# Mutating an antibody against an HTH IS408-type domain

The target was a bacterial HTH IS408-type domain-containing protein: MAKKKKRTAMRKIREILRLHFDSKSSNRQIADALQMSKTNVYNSLSRFKESELTWPIPEDMPDTELQEGI

The starting antibody Fv, numbered sequentially along each chain, was: VH: QVQLVQSGAEVKKPGSSVKVSCKASGYTFKYYAYHWVRQAPGQGLEWIGYILLLEGRIEYNQKFKDKATITADESTNTAYMELSSLRSEDTAVYYCARNNQGLGYWGQGTLVTVSS VL: DIQMTQSPSTLSASVGDRVTITCSASSSVDYVHWYQQKPGKAPKLLIYTTSNLASGVPARFSGSGSGTEFTLTISSLQPDDFATYYCHQKYGGLHTFGQGTKVEVK

Computed backbone of the complex, before any changes:
Amino acid sequence: MAKKKKRTAMRKIREILRLHFDSKSSNRQIADALQMSKTNVYNSLSRFKESELTWPIPEDMPDTELQEGI
Amino acid sequence: QVQLVQSGAEVKKPGSSVKVSCKASGYTFKYYAYHWVRQAPGQGLEWIGYILLLEGRIEYNQKFKDKATITADESTNTAYMELSSLRSEDTAVYYCARNNQGLGYWGQGTLVTVSS
Amino acid sequence: DIQMTQSPSTLSASVGDRVTITCSASSSVDYVHWYQQKPGKAPKLLIYTTSNLASGVPARFSGSGSGTEFTLTISSLQPDDFATYYCHQKYGGLHTFGQGTKVEVK
């Protein structure tokens, strides 16, 4: 149960970032669009802030490295 | 598992330079920011700057912009910091740290002692 | 530059005490991190993004706050907790540590 939920959140990281930076969507709009909690969206964006990376990130960067960097 | 191993202690004379290394385990070195933090004897932590190779970006605390030069070598997974024109007040332990939700991974520190 | 001021600078406490350390920012930040450091050792991340325990950190540690005021709490001080604690912010790309709070035996 917890493992499956974590994997689903990891797969949505790039979509969260795209909606935030490219579409300029609010955390609520992102949460609604991706069927996530607003808290999970906030946490994902905070993880990205912690990475020191800037958007856009390379398409070939693995999602696992993005998750570790965040 | 990320590990950061720093070069050994240095004793330097005023006016000289020193280059401290920080070797990271792993082969995806370029995706992460490597920070330098100093701690003078009996003092708190001071952030010096970081390098992020993926974006070719180096950021400095303005206080250290003319003192420190941060570089990295992706082929050896090693970050470097060079301190120039050393003075006695540059005596400190210099830490490297890798970002992850704060600074989650720290090297063991390198003591640089500047004395006549 | 955002300055971080910790209070108190030194705190004398006994095992079992509830310990509270505050960190005040000179202007609003979105979160802080907390570190523990023992003599001769590198700092260790305790709390990230204000309230999240880092891996392996005991549940007696907690963090809270927002804006300019942030708090680290140890609910029941243990012998292993005598150390120096630092807060850390990075809002706007500039990293700043507080000056530290030494927690020492009473």
């Amino acid at each position: 149960m917890a493992k499956k939920k974590k994997r689903t959140a990891m797969r949505k990281i790039r979509e969260i970032l795209r909606l935030h930076f490219d579409s300029k969507s609010s955390n609520r709009q992102i949460a609604d669009a991706l069927q996530m909690s607003k808290t999970n969206v906030y946490n994902s964006l905070s993880r990205f802030k912690e990475s020191e990376l800037t958007w856009p990130i390379p398409e070939d960067m693995p999602d696992t490295e993005l998750q570790e960097g965040i | 598992q990320v590990q950061l191993v720093q070069s050994g202690a240095e004793v330097k004379k005023p006016g000289s330079s020193v280059k401290v290394s920080c070797k990271a385990s792993g082969y995806t070195f370029k995706y992460y920011a490597y920070h330098w933090v100093r701690q003078a004897p009996g003092q708190g932590l001071e952030w010096i700057g970081y390098i992020l190779l993926l974006e070719g970006r180096i950021e400095y605390n303005q206080k250290f912009k003319d003192k420190a030069t941060i570089t990295a070598d992706e082929s050896t997974n090693t970050a470097y910091m060079e301190l120039s024109s050393l003075r006695s007040e540059d005596t400190a332990v210099y830490y490297c740290a890798r970002n992850n939700q704060g600074l989650g991974y720290w090297g063991q520190g390198t003591l640089v002692t500047v004395s006549s | 530059d955002i300055q971080m001021t910790q209070s108190p600078s030194t705190l004398s406490a006994s095992v079992g005490d509830r310990v509270t350390i505050t960190c005040s920012a000179s202007s609003s930040v979105d979160y802080v991190h907390w570190y523990q450091q023992k003599p001769g050792k590198a700092p260790k991340l305790l709390i990230y993004t204000t309230s999240n325990l880092a891996s392996g950190v005991p549940a007696r540690f907690s963090g809270s706050g927002s804006g300019t005021e942030f708090t680290l709490t140890i609910s029941s001080l243990q012998p292993d907790d005598f150390a120096t604690y630092y807060c850390h912010q990075k809002y706007g790309g500039l990293h700043t540590f507080g000056q530290g709070t030494k927690v020492e035996v009473k």

Every structure and binding outcome here was computed, and none was measured.

## Round 1: Light 30

We began by changing light aspartate 30 to serine, in CDR-L1, and predicted affinity was lower. Asp30 had formed a salt bridge with target Lys49, and the mutant could not be placed with confidence. Serine is uncharged, so losing that pairing was the likely cost. The starting antibody remained our working design.

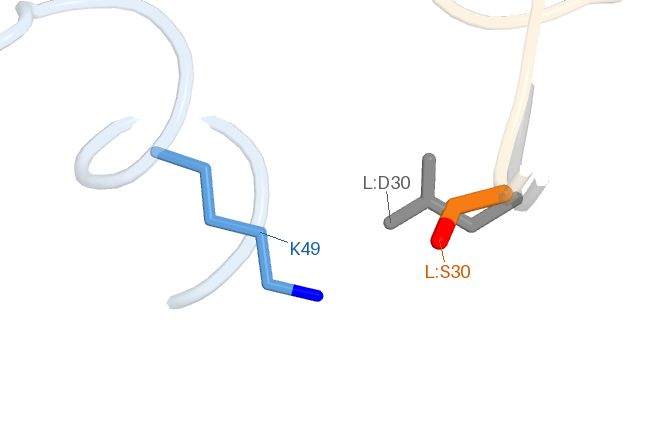
Light aspartate 30 to serine, laid onto the earlier pose near target Lys49, with the old side chain gray, the new one orange and the target blue. Throughout, dashed lines are the polar contacts of just the one model drawn; a bond that most other predictions lack is treated as absent in the text.

## Round 2: Heavy 32 and 50

Next came heavy tyrosine 32 to lysine, in CDR-H1, and tyrosine 50 to glutamine, in CDR-H2. The pair came out ahead in the prediction and entered the working design.

Tyr32 had hydrogen-bonded to target Glu65 and rested against Gly69; Lys32 instead made a salt bridge with target Glu68. Gln50 preserved the tyrosine's hydrogen bond and packing with target Glu52. A positive charge plausibly suited this acidic stretch, though either mutation could have supplied the gain.

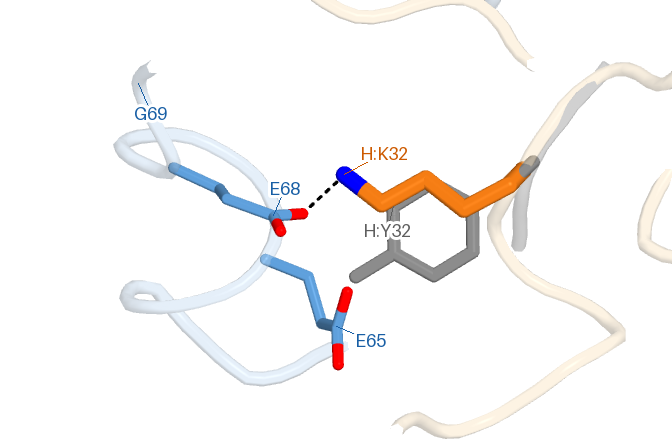
Heavy tyrosine 32 to lysine, with target Glu65, Glu68 and Gly69.

## Round 3: Heavy 32, 54 and 101

This round combined heavy lysine 32 to tyrosine, leucine 54 to phenylalanine and glutamine 101 to glutamate. Predicted affinity fell sharply, and we kept none of them.

Lys32 had paired with target Glu68, Leu54 in CDR-H2 had packed against Pro58, and Gln101 in CDR-H3 against Arg47. A rigid ring at 54 may have fitted poorly, but with no reliable pose the cause stayed open.

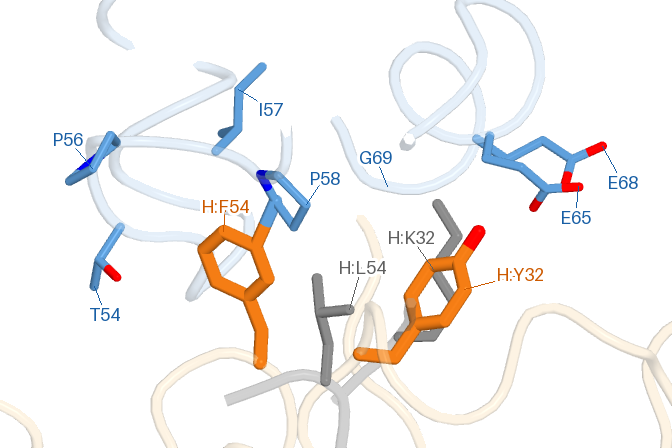
Heavy leucine 54 to phenylalanine and lysine 32 to tyrosine, with target residues including Pro58, Glu65 and Glu68.

## Round 4: Heavy 50, 54 and 55

Within CDR-H2, we changed heavy glutamine 50 to asparagine, leucine 54 to tryptophan and glutamate 55 to tyrosine. The set was expected to reduce affinity greatly and was dropped.

The original residues had held a target loop: Gln50 at Glu52, Leu54 at Pro58, and Glu55 through hydrogen bonds to Thr54's side chain and backbone. No convincing complex emerged. Asparagine may have been too short, or the rings too bulky.

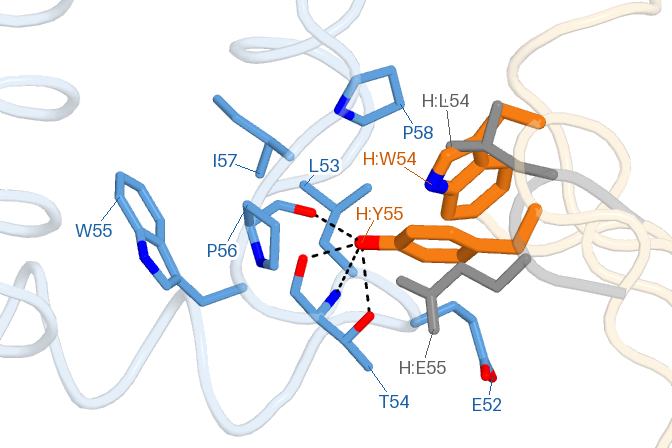
Heavy glutamate 55 to tyrosine and leucine 54 to tryptophan, beside target Glu52 through Pro58.

## Round 5: Heavy 55, 99 and 105

We then tried heavy glutamate 55 to glutamine, with asparagine 99 to glycine and tyrosine 105 to histidine in CDR-H3. This variant came out far behind in the prediction and was set aside.

Gln55 still hydrogen-bonded to target Thr54, and neither residue at 105 made lasting contact. But Asn99 had bonded to the backbone of target Glu50 and Ser51, whereas glycine only grazed Glu52. Heavy Gln50 and Leu52 also let go of target Glu52. Despite new contacts elsewhere, removing Asn99's amide may have loosened the center of the interface.

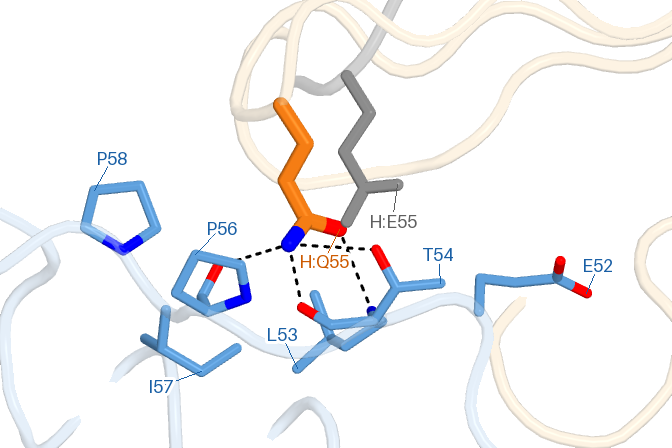
Heavy glutamate 55 to glutamine, with target residues including Leu53, Thr54 and Pro56.

## Round 6: Heavy 54

Heavy leucine 54 to arginine was tested alone. Predicted affinity was lower, so leucine stayed.

Arginine left target Pro58 to lie against Met61 and form a salt bridge with Glu65, while heavy Tyr31 lost its packing on Met61. The new charge pair apparently did not repay the disturbed hydrophobic contacts.

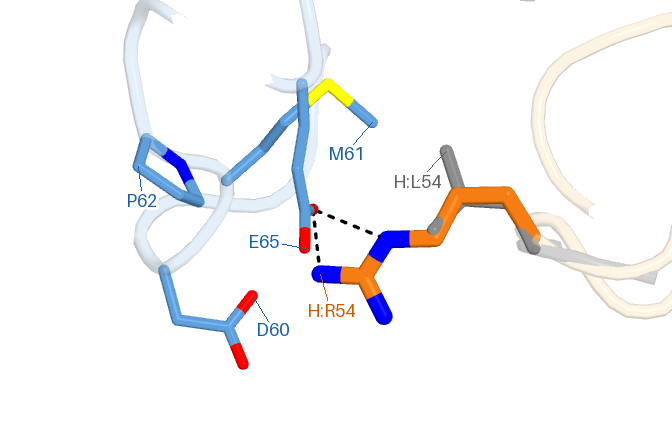
Heavy leucine 54 to arginine, with the old binder laid onto the new pose near target Asp60, Met61, Pro62 and Glu65.

## Round 7: Light 93

In CDR-L3, we changed light glycine 93 to serine. This was expected to enhance affinity, and it joined the working design.

Both residues only brushed target Glu52, so the contacts did not explain the gain. Serine might have steadied the antibody loop, since it allows fewer backbone shapes than glycine.

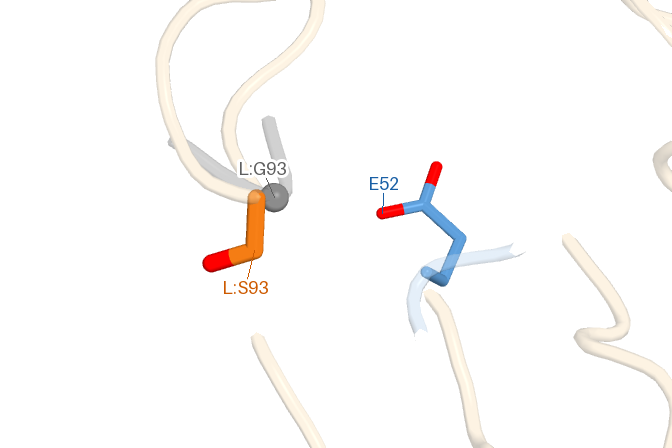
Light glycine 93 to serine, with target Glu52.

## Round 8: Heavy 102

Heavy glycine 102 to tyrosine, in CDR-H3, came out far behind in the prediction and was discarded.

Gly102 had used its backbone to hydrogen-bond with Glu50, on a target helix. With tyrosine there, the binding arrangement was uncertain. That close approach may have left no room for a side chain, or required a backbone shape that favors glycine.

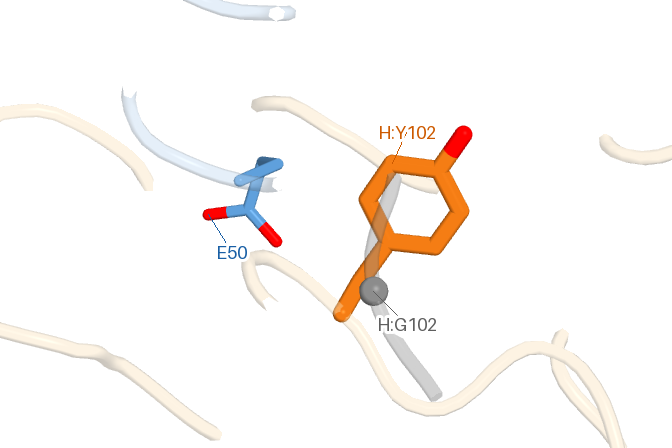
Heavy glycine 102 to tyrosine, laid onto the earlier pose near target Glu50.

## Round 9: Heavy 54 and 102

We paired heavy leucine 54 to glutamate with glycine 102 to tryptophan. Predicted affinity was much lower, and the working design stood.

By now Leu54 only skimmed target Leu53 and Met61, while Gly102 still bonded to Glu50. The mutant gave no dependable pose. Tryptophan could have crowded that bond, and glutamate brought negative charge toward an already acidic region; their effects could not be separated.

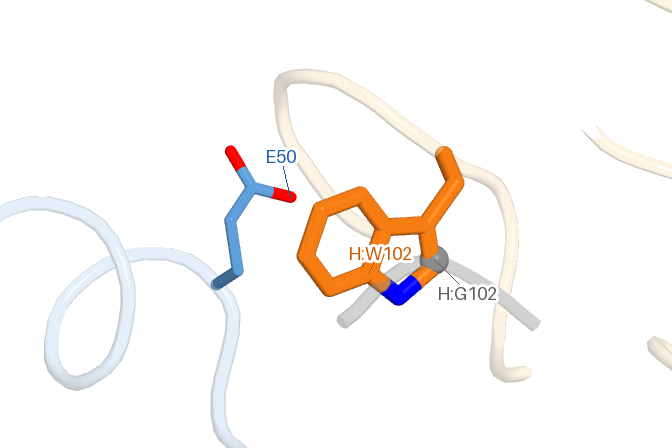
Heavy glycine 102 to tryptophan, with target Glu50.

## Round 10: Heavy 52 and 102

Here the mutations were heavy leucine 52 to isoleucine, in CDR-H2, and glycine 102 to serine. Together they were expected to reduce affinity substantially, and neither was retained.

Leu52 had nestled against target Glu52 and Leu53, and Gly102 had bonded to Glu50. Again the complex could not be modelled confidently. Even serine may have been too much at 102, although isoleucine's branch near the backbone could also have spoiled the fit.

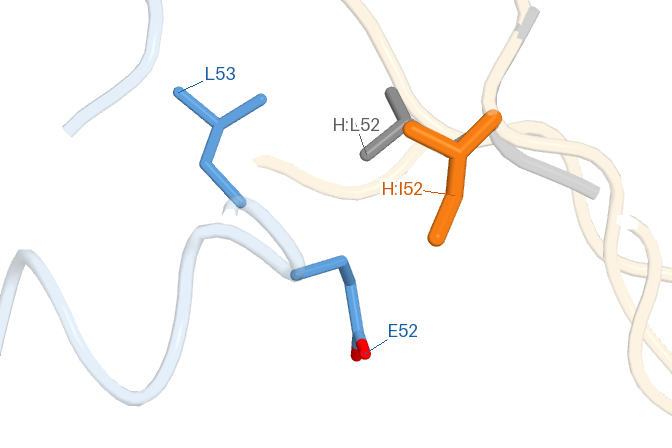
Heavy leucine 52 to isoleucine, with target Glu52 and Leu53.

## Round 11: Heavy 28 and 55, light 95

We combined heavy threonine 28 to histidine, heavy glutamate 55 to valine and light histidine 95 to lysine. The combination came out behind in the prediction and went no further.

In CDR-H1, His28 added a hydrogen bond to threonine's packing on target Glu65. Val55 touched target Pro58 but gave up the bonds to Thr54. In CDR-L3, Lys95 lost histidine's bond to target Glu52, despite its complementary charge. Heavy His35 and Asn99 picked up Glu52, yet the lost polar contacts seemingly mattered more.

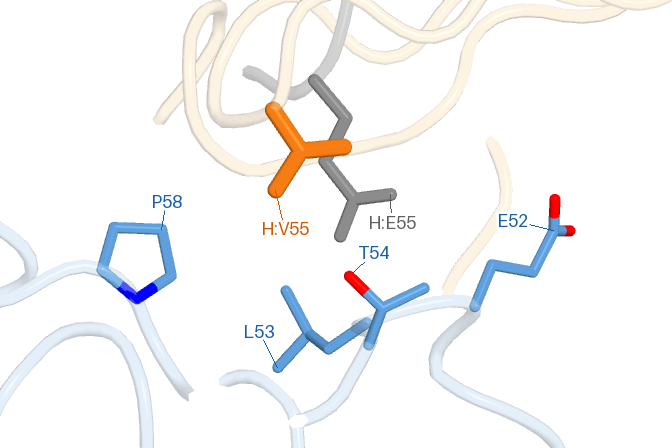
Heavy glutamate 55 to valine, with target Glu52, Leu53, Thr54 and Pro58.

## Round 12: Heavy 31 and light 30

With heavy tyrosine 31 to asparagine and light aspartate 30 to serine, predicted affinity dropped steeply. We kept both original residues.

Heavy Tyr31, in CDR-H1, had covered target Met61, Pro62 and Glu65, and light Asp30 had paired with Lys49. The variant had no trustworthy pose. Ser30 had already been unfavorable alone, and trading a broad ring for a small amide probably added to the loss.

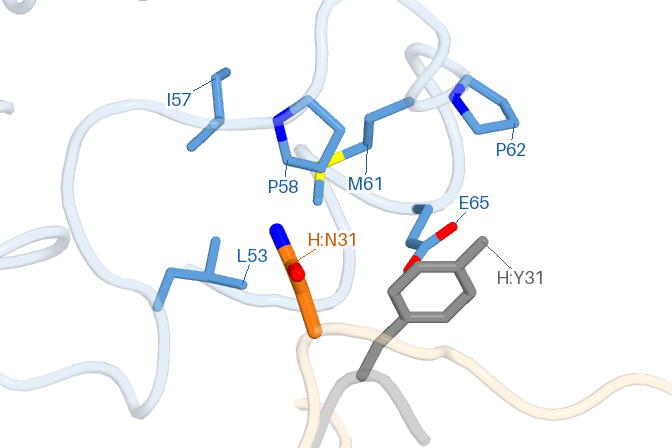
Heavy tyrosine 31 to asparagine, with target residues including Met61, Pro62 and Glu65.

## Round 13: Heavy 32 and light 31

Next were heavy lysine 32 to asparagine and light tyrosine 31 to glycine. They came out well behind in the prediction and were left out.

Heavy Lys32 now made only glancing contact with target Glu68 and Gly69. Light Tyr31, in CDR-L1, had packed against target Lys49 and Glu50 and hydrogen-bonded to the latter. Removing its ring and hydroxyl seemed the likelier cause, though no firm pose was available to confirm it.

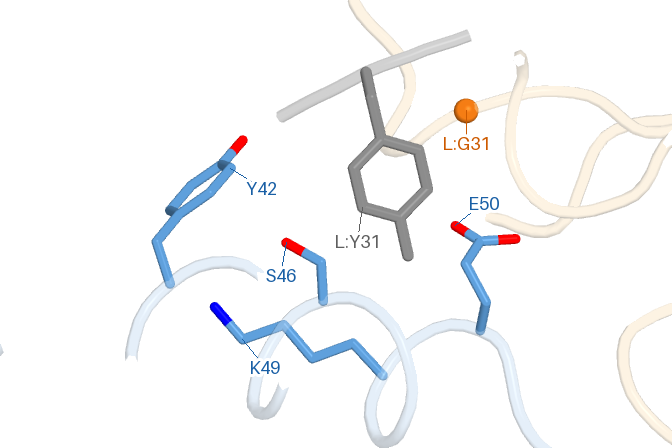
Light tyrosine 31 to glycine, with target Tyr42, Ser46, Lys49 and Glu50.

## Round 14: Heavy 28 and 31

We changed heavy threonine 28 to serine and tyrosine 31 to histidine. Predicted affinity was about the same, so the working design did not change.

Ser28 exchanged packing on target Glu65 for a hydrogen bond to Glu68. His31 left target Met61 and Pro62, bonding to Glu65 and touching Glu68. Elsewhere, heavy Arg57 gained a bond to target Thr54, while heavy Gln50 released Glu52. These gains and losses appeared to cancel.

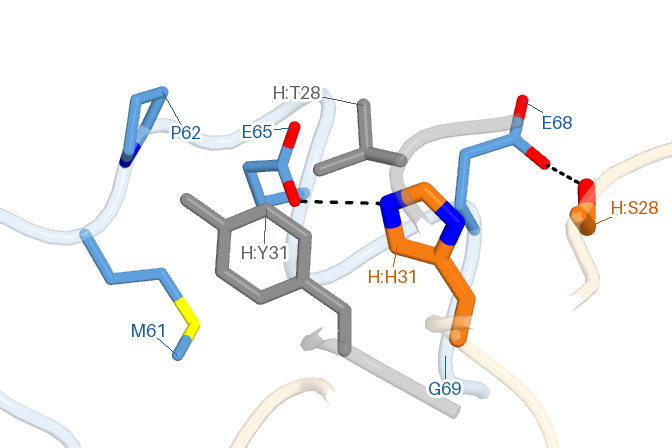
Heavy tyrosine 31 to histidine and threonine 28 to serine, with target residues including Met61, Glu65 and Glu68.

## Round 15: Heavy 32 and 101, light 90

This round brought together heavy lysine 32 to tyrosine, heavy glutamine 101 to glutamate and light lysine 90 to arginine. The set was expected to reduce affinity and was not adopted.

Tyr32 regained its bond to target Glu65, and Glu101 packed on target Arg47 as glutamine had, without a salt bridge. In CDR-L3, Arg90 kept lysine's bond to the target Lys49 backbone and its salt bridge with Glu52. It also packed on Lys49, where light Tyr31 lost contact. Such modest shifts offered no clear explanation.

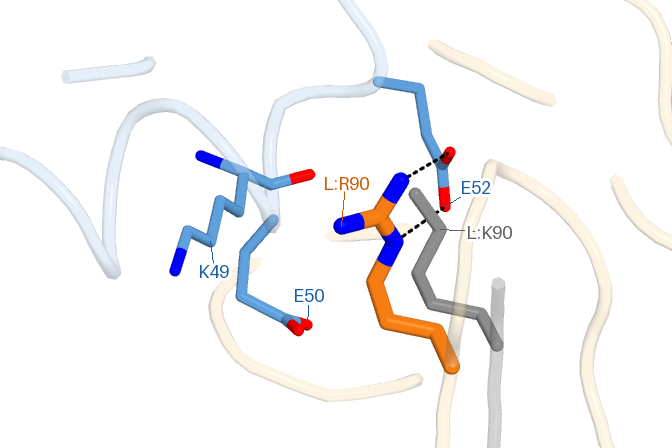
Light lysine 90 to arginine, with target Lys49, Glu50 and Glu52.

## Round 16: Heavy 31 and 54, light 93

We tried heavy tyrosine 31 to phenylalanine, heavy leucine 54 to isoleucine and light serine 93 to phenylalanine. Predicted affinity was higher, and all three entered the working design.

Phe31 still covered target Met61, Pro62 and Glu65, so that packing needed no hydroxyl. Ile54 settled against target Pro58 and Asp60, and Phe93 against Glu52 and Thr54, where their predecessors had scarcely reached the target. Heavy Lys30 also gained a salt bridge with target Asp60. Closer packing along the target's loop probably helped, but no single mutation could be credited.

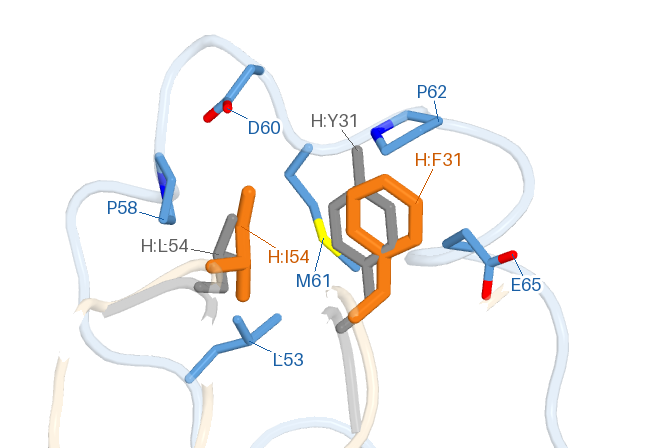
Heavy tyrosine 31 to phenylalanine and leucine 54 to isoleucine, with target residues including Pro58, Asp60, Met61 and Pro62.

## Round 17: Heavy 31 and 100

Heavy phenylalanine 31 to leucine, with asparagine 100 to threonine in CDR-H3, came out level in the prediction. The working design stayed as it was.

Leu31 moved from target Met61 and Pro62 toward Glu68, keeping Glu65, and neither residue at 100 did more than graze the target. Heavy Lys30 switched from target Asp60 to Glu65, and Ile54 lost Pro58. New hydrogen bonds from heavy Lys32 and Arg57 may have compensated.

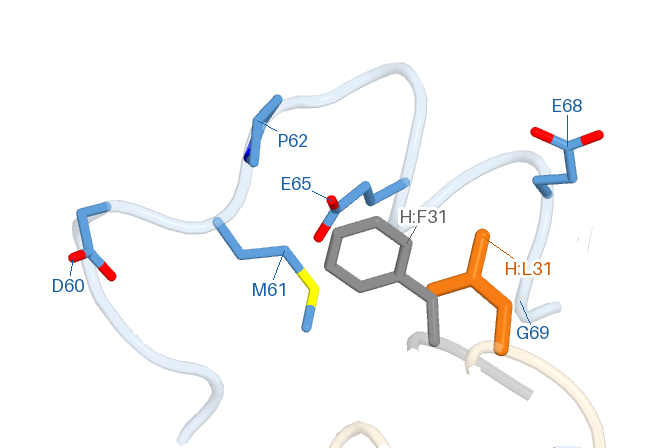
Heavy phenylalanine 31 to leucine, with target residues including Met61, Pro62, Glu65 and Glu68.

## What this target wants

The best design came from round 16, with heavy Phe31, Lys32, Gln50 and Ile54, and light Phe93. Its predicted affinity was far higher than at the start, although confidence in its modelled interface was only moderate.

Its sequence was: VH: QVQLVQSGAEVKKPGSSVKVSCKASGYTFKFKAYHWVRQAPGQGLEWIGQILLIEGRIEYNQKFKDKATITADESTNTAYMELSSLRSEDTAVYYCARNNQGLGYWGQGTLVTVSS VL: DIQMTQSPSTLSASVGDRVTITCSASSSVDYVHWYQQKPGKAPKLLIYTTSNLASGVPARFSGSGSGTEFTLTISSLQPDDFATYYCHQKYGFLHTFGQGTKVEVK

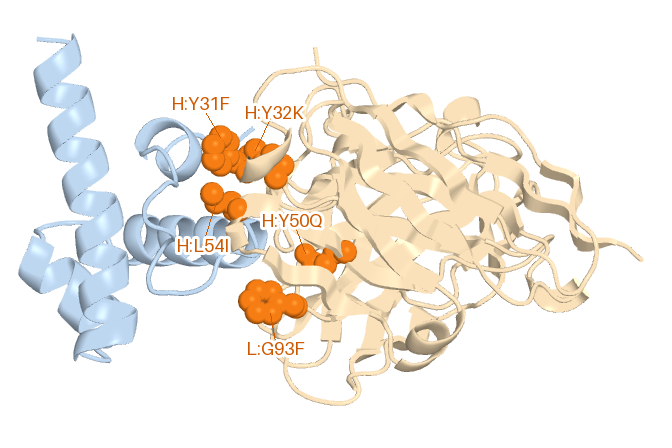
The final complex, with the target pale blue, the binder pale orange and side chains that differ from the start as orange spheres.

The predictions favored a polar network around target Lys49, Glu50 and Glu52. Lys49 took a negative charge from light Asp30. Glu50 took hydrogen bonds from light Tyr31 and His33 and heavy Asn99 and Gly102. Glu52 took a positive charge from light Lys90 and hydrogen bonds from light His95 and heavy Gln50.

Along the target's loop, they favored a hydrogen-bonding partner for Thr54, such as heavy Glu55, surrounded by hydrophobic packing: aliphatic side chains at heavy 52 and 54, and phenylalanine at light 93 and heavy 31. Heavy 31 was fairly tolerant, since variants carrying histidine or leucine held level. Heavy Lys32 was retained but ended without a steady contact.

The clearest changes to avoid, each tested alone, were serine at light 30, arginine at heavy 54 and tyrosine at heavy 102. Combined mutations also argued, less directly, against any side chain at heavy 102, aromatic or acidic residues at heavy 54, and glycine at heavy 99 or light 31. Overall, the predictions favored preserving the polar center and improving the packing around it.